Engineer: A leucine on a strand of our target, the mRNA interferase YoeB from the Microgenomates group, meets two of the starting minibinder's phenylalanines, while its backbone accepts a hydrogen bond from a lysine.

The target sequence is MIAKFSPQLQKELEKIYQKEKKLSDRIEKQIELFEENSKHPSLRTHKLSGNLKDMWSISVTSSMRMIYMKLDEDNALFVKIGTHDEVYEK

The 90-residue binder starts as MPIYRIKLYEKDKPGEKYEFEANSLQELLQKIFEYAENNPDFDPSKVVVYSFTVKDEDGKETELDPDMFKDIIQFLAKNDGFVKKLLAKR

Here is the predicted structure of the unmutated complex.
Amino acid sequence: MIAKFSPQLQKELEKIYQKEKKLSDRIEKQIELFEENSKHPSLRTHKLSGNLKDMWSISVTSSMRMIYMKLDEDNALFVKIGTHDEVYEK
Amino acid sequence: MPIYRIKLYEKDKPGEKYEFEANSLQELLQKIFEYAENNPDFDPSKVVVYSFTVKDEDGKETELDPDMFKDIIQFLAKNDGFVKKLLAKR
């Protein structure tokens, strides 16, 4: 899979890179793993249910996830990062 | 089938409002970019989304994040290759 990032998420990731090195390193590791194998168990990849059922989620930390949409069979557009409640509710 | 509805305008033309609805997020994006393809004066890179909702099969209507969907539209507006793939799936 090739990971793409929406404009607003890209700005948010740049802020994390500047302020929170450990979280930034973890995001980079999980994205690299996603690009190698999007079904790797560490990612805990799953399709969202309910109101965002065209969206998918991967784990970044024990408390944070990233949400993406499939653009095609090879490309994913990441659009959101946050805690479980933040990404599933809004 | 759920009904997704989005209401938007171009930031330079706030009096010209548009509404799109579909049964999936992918179909909603298809309708928006098909409209843009057929209407050269409409510029999806300039959209402001002021309403994004889903109505489930029981008629319950839920507000979704309009900024997330605007962000997806703006990404696609700058990535014509994915727009072509999106429209080829119709």

Analyst: That is target L71, beside binder F75, F82 and K89. All the structures and binding effects we discuss are computed, and none is measured.

Engineer: What does L25T+K85M+K89I do to the starting binder?

Analyst: L25, in helix 1, rests against target D54 and M55. In helix 3, K85 forms a salt bridge with target D72, and K89 makes that backbone bond. The design is predicted to impair binding greatly. T25 hydrogen-bonds to D54 but leaves M55, M85 touches D72 without the bridge, and I89 loses contact. Any of these losses could contribute, and the start remains the running best.

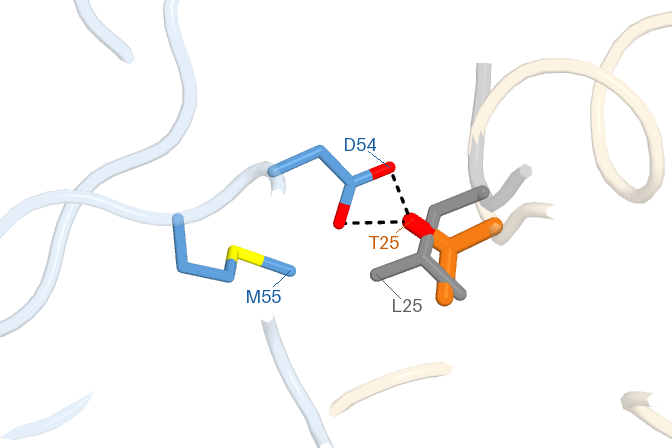
L25T is shown with target D54 and M55, with the old side chain gray, the new one orange and target residues blue. Throughout, dashed lines are the polar contacts of just the one model drawn; the text goes by what most predictions agree on, which may be fewer bonds.

Engineer: How about Q26R+L64V+D65R?

Analyst: Q26 in helix 1 grazes target D54. In a loop, L64 lies against target N51 and D65 pairs with target K80. This design ranks far worse. R26 bonds to target D54 and K70, V64 nearly loses N51, and R65 turns to the backbone of target E86 and V87. Reversing the charge beside K80 is a plausible cost, though it isn't isolated.

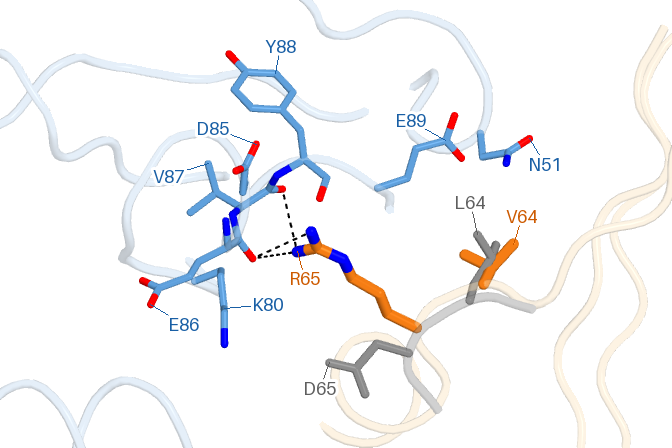
D65R and L64V are shown with target residues including N51, K80, E86 and V87.

Engineer: And F69M, in helix 2?

Analyst: F69 has no lasting contact with the target. The substitution is predicted to improve binding and joins the running best. The methionine has no such contact either, so the interface doesn't explain the gain.

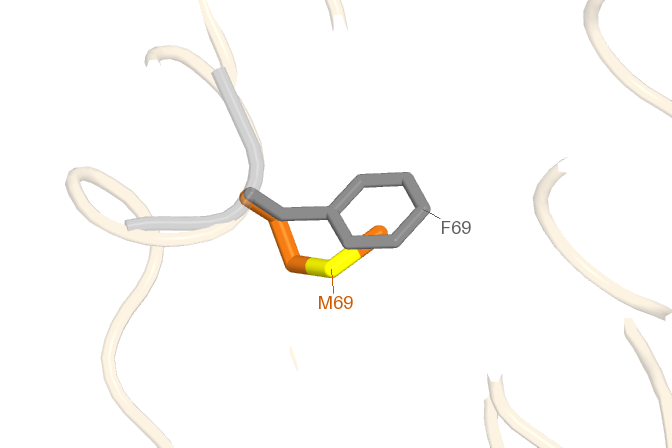
F69M is shown, with no target residue close enough to draw.

Engineer: With that carried forward, what does K11A do?

Analyst: K11 sits in a loop without engaging the target. The design ranks about the same and isn't kept. Alanine also stays off the target, which probably accounts for the indifference.

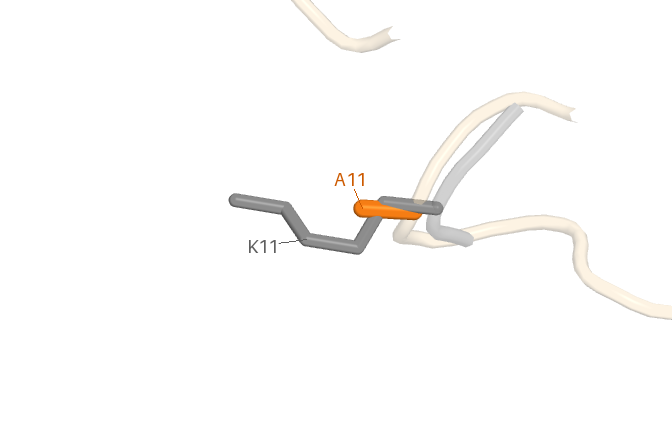
K11A appears with no target residue in drawing range.

Engineer: What about L25M alone?

Analyst: L25 touches target D54 and M55, and its backbone bonds to D54. Predicted binding is essentially unchanged, so leucine stays. M25 retains only the M55 contact, suggesting that nonpolar packing there may matter more than the bond.

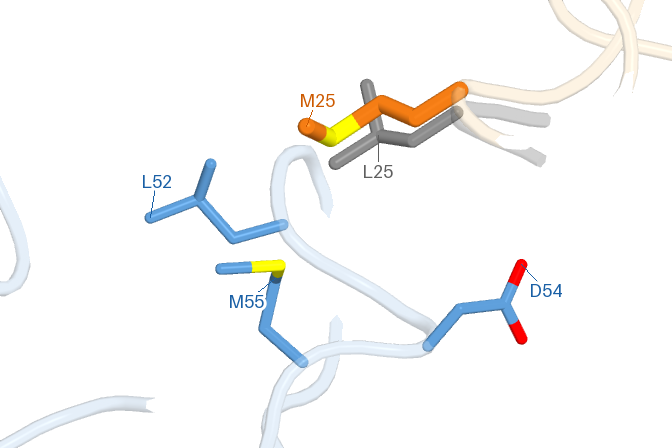
L25M is shown beside target L52, D54 and M55.

Engineer: And E63T, on strand 4?

Analyst: E63 only brushes target E89. The substitution is computed to be neutral and is left behind. T63 has no persistent partner, so that glancing contact seems dispensable.

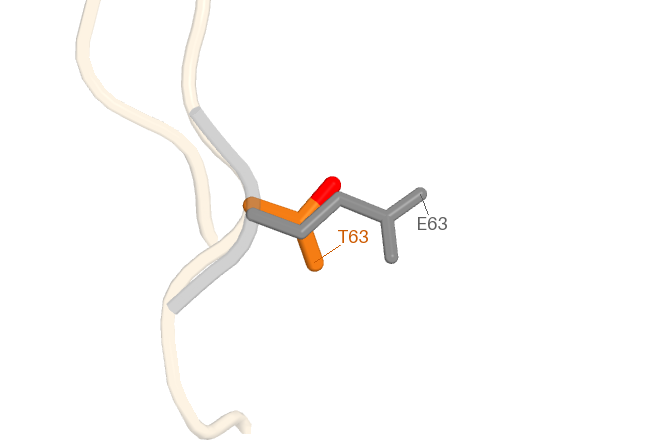
E63T is shown without target residues, none being near enough.

Engineer: How does L25M+G81E+F82P fare?

Analyst: L25 meets target D54 and M55. In helix 3, G81 has no steady partner, while F82 nestles against target K4, L71 and N75. This is expected to be a much weaker binder. M25 keeps its neighbors and adds target M69, but neither E81 nor P82 engages, and binder F75 loses L71. Since L25M alone is neutral, suspicion falls on helix 3, where proline removes a ring and may distort the backbone.

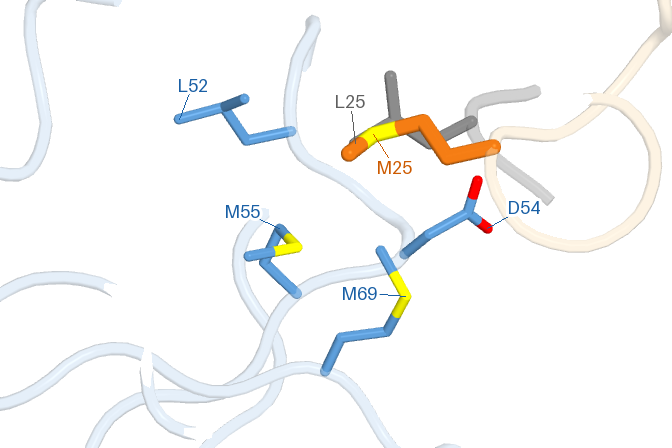
L25M is shown with target L52, D54, M55 and M69.

Engineer: What happens with L29Y?

Analyst: L29, in helix 1, leans on target M69. The substitution is computed to be highly unfavorable. Y29 still touches M69, so the contacts offer no explanation; perhaps the larger, more polar ring fits poorly.

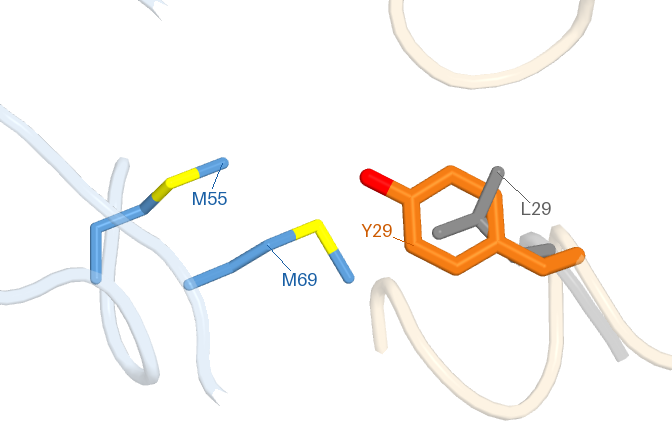
L29Y appears beside target M55 and M69.

Engineer: And Y4F+T62L+L64F?

Analyst: All three original residues meet target N51: Y4 on strand 1 bonds to its backbone, T62 on strand 4 skims it, and L64 rests against it. The design ranks far worse. F4 shifts to target L52, L62 grazes target S49, and F64 meets target L52 and Y88. Binder V54 also loses N51, and binder D71 loses its bonds to target S6 and Q8. Removing the tyrosine hydroxyl or adding bulk may unseat the binder.

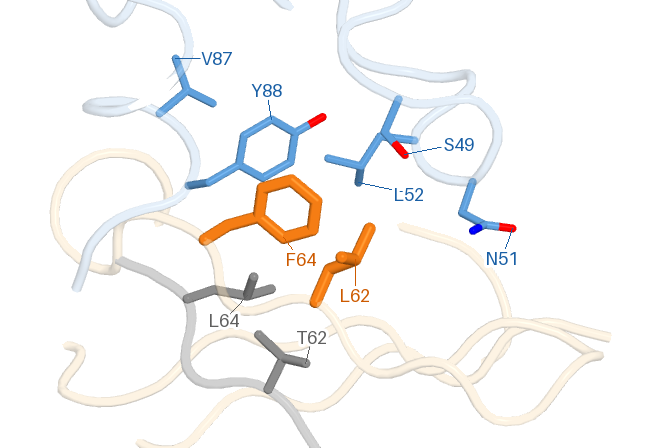
L64F and T62L are shown with target S49, N51, L52, V87 and Y88.

Engineer: What does F82K do by itself?

Analyst: F82 covers target K4, L71 and N75. Lysine there is predicted to impair binding severely. It finds no stable contact, binder F75 loses L71, and binder K85 parts from target D72. The ring probably supports this whole patch, and a flexible positive side chain near K4 would be a poor replacement.

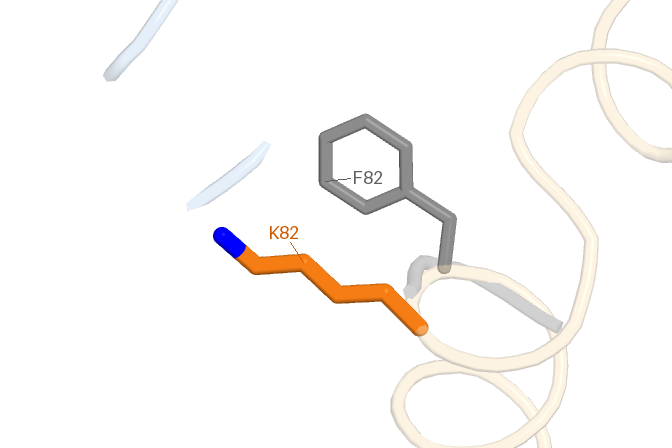
F82K is shown with the old binder laid onto the new pose and no target residue near enough to draw.

Engineer: How about K11A+P66A+L76F?

Analyst: Neither K11 in its loop nor P66 in helix 2 holds the target, and L76, also in helix 2, just reaches target L71. This is expected to be a stronger binder, and all three substitutions enter the running best. The alanines make no steady contact, while F76 lies across target M69 and L71, although binder I72 loses target L77. Fuller hydrophobic coverage is a likely reason. K11A alone is neutral, but P66A could share the credit.

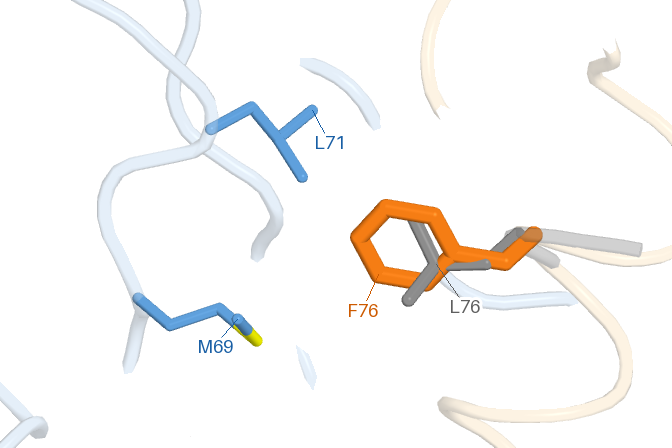
L76F is shown against target M69 and L71.

Engineer: From there, what about M68P+D71I+F76A?

Analyst: All lie in helix 2. M68 touches target M55 and V79, D71 bonds to target S6 and the backbone of Q8, and F76 covers target M69 and L71. The design ranks far worse. No reliable bound arrangement emerges, so new contacts can't be described. Proline may break the helix while the other substitutions remove hydrogen bonding and nonpolar surface.

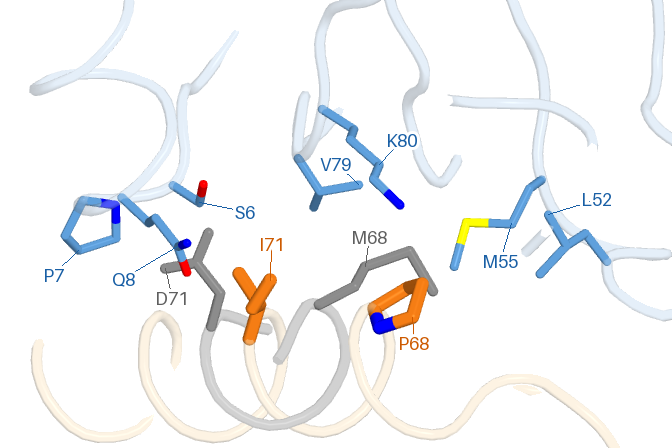
D71I and M68P are shown with target residues including S6, Q8, M55 and V79.

Engineer: And F75S, on the same helix?

Analyst: F75 spans target K4, L71 and L77. The substitution is computed to be strongly unfavorable. S75 reaches only L77, and binder F82 loses target N75. A small polar side chain apparently can't cover this largely nonpolar surface.

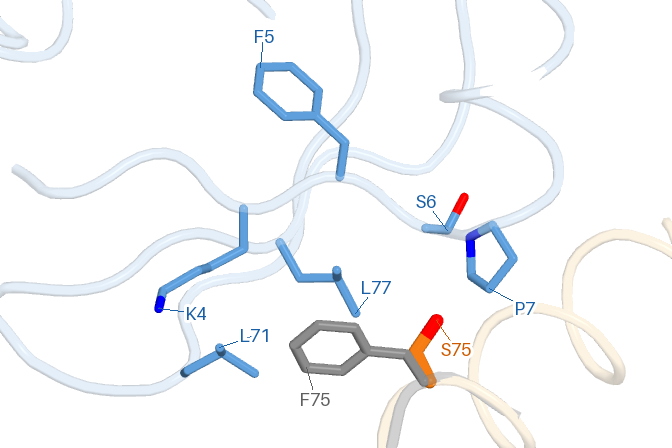
F75S appears with target residues including K4, L71 and L77.

Engineer: What does K85E do?

Analyst: K85 makes the salt bridge to target D72. Predicted binding hardly moves, and lysine stays. E85 still touches D72 despite their like charges. The bridge seems to contribute little, possibly because water screens it.

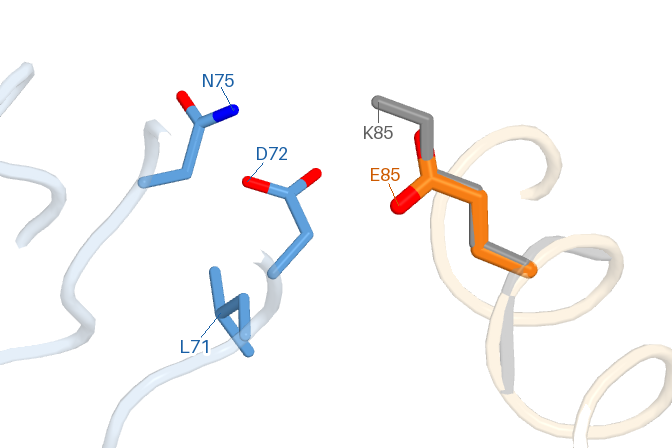
K85E is shown near target L71, D72 and N75.

Engineer: How does D65N+G81P+F82Y compare?

Analyst: D65 pairs with target K80, G81 has no regular partner, and F82 sits on target K4, L71 and N75. The design ranks worse. N65 trades the salt bridge for contact with target K90, and P81 stays off the target. Y82 keeps the ring's contacts and adds a hydrogen bond to N75. The lost bridge or a proline within the helix could be responsible, though tyrosine isn't cleared.

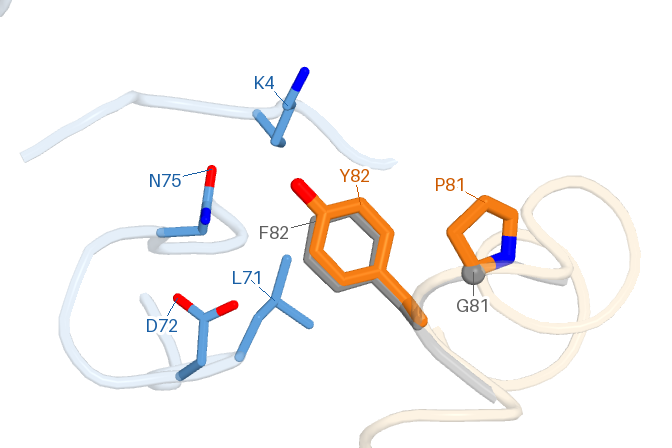
F82Y and G81P are shown with target K4, L71, D72 and N75.

Engineer: And Y4Q+M68F+K89H?

Analyst: Y4 and K89 bond to the target backbone at N51 and L71 respectively, and M68 rests on target M55 and V79. The combination is predicted to impair binding greatly. Q4 only skims target N51 and D54, H89 disengages, and F68 keeps the methionine's partners while adding target L52. Losing both backbone bonds may be the cost, or the rigid ring may crowd its neighbors.

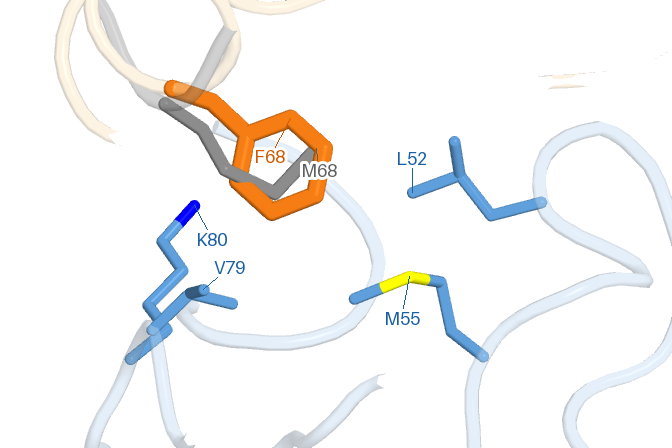
M68F appears among target L52, M55, V79 and K80.

Engineer: What about L25F+F76Y+G81K?

Analyst: L25 touches target D54 and M55, F76 touches target M69 and L71, and G81 has no steady contact. The design ranks about level with the running best and isn't adopted. F25 preserves the leucine's contacts, Y76 keeps only L71, and K81 approaches the like charge of target K4. Position 25 seems to accept various large nonpolar side chains, although opposing effects could cancel here.

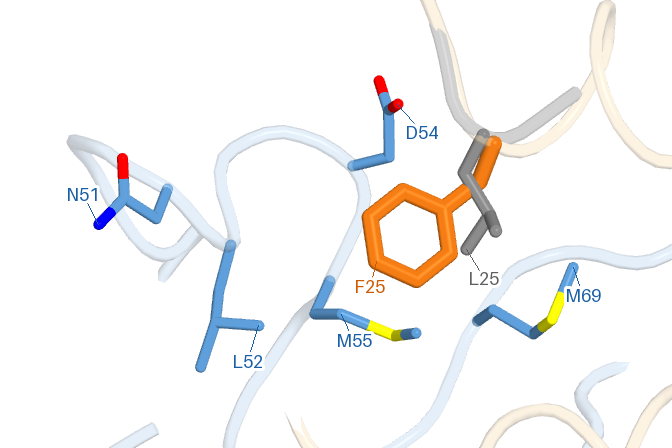
L25F is shown with target N51, L52, D54, M55 and M69.

Engineer: And V54I+E63K+D71E?

Analyst: V54 on strand 3 contacts target N51, E63 now brushes target K90, and D71 bonds to target S6 and Q8. This is expected to be a far weaker binder. I54 and E71 keep the same partners, K63 has none, and binder K89 loses its bond to target L71. Those modest changes don't clearly explain so large a drop; the added bulk might shift the fit, or the charge reversal might matter.

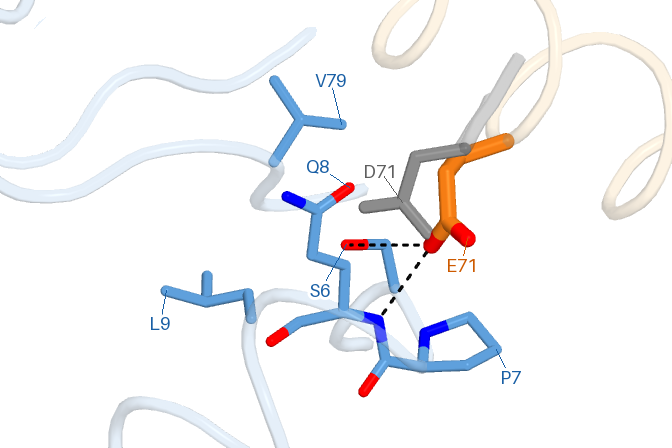
D71E is shown beside target S6, P7, Q8, L9 and V79.

Engineer: Which design is best overall?

Analyst: The one carrying K11A+P66A+F69M+L76F. It ranks far better than the start, and its interface is predicted with confidence.

Its sequence is MPIYRIKLYEADKPGEKYEFEANSLQELLQKIFEYAENNPDFDPSKVVVYSFTVKDEDGKETELDADMMKDIIQFFAKNDGFVKKLLAKR

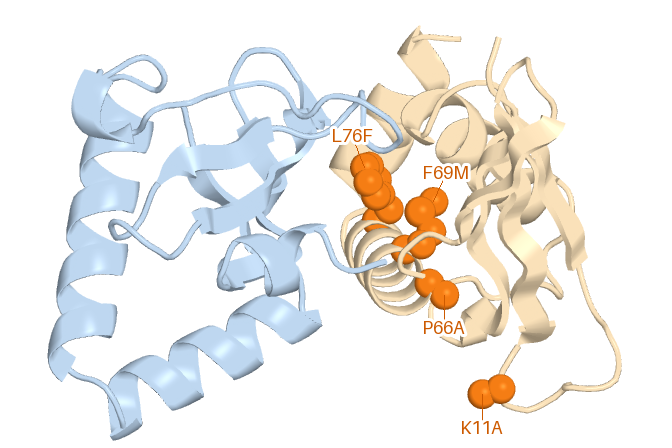
The whole final complex is shown with the target pale blue, the binder pale orange and side chains that differ from the start as orange spheres.

Engineer: So what does this target want from a binder?

Analyst: The predictions favor broad nonpolar coverage around target L71, supplied by binder F75, F76 and F82. Single substitutions make the clearest case for F75 and F82. Binder M68 and I72 extend that coverage over target M55, M69 and V79. Binder position 25 suits a sizable hydrophobic residue, position 29 prefers leucine to tyrosine, and position 69 prefers methionine to phenylalanine without any steady target contact.

Around that core, the favored design keeps binder Y4, V54 and L64 on target N51, binder D71 on target S6 and Q8, binder D65 on target K80, and binder K89 on the backbone of target L71. Their support comes only from combined substitutions, so their individual worth is uncertain. Binder positions 11 and 85 look tolerant. The predictions argue against small polar or charged replacements for the central rings and, more tentatively, against new prolines in the contacting helices or giving up hydrogen bonds to the target backbone.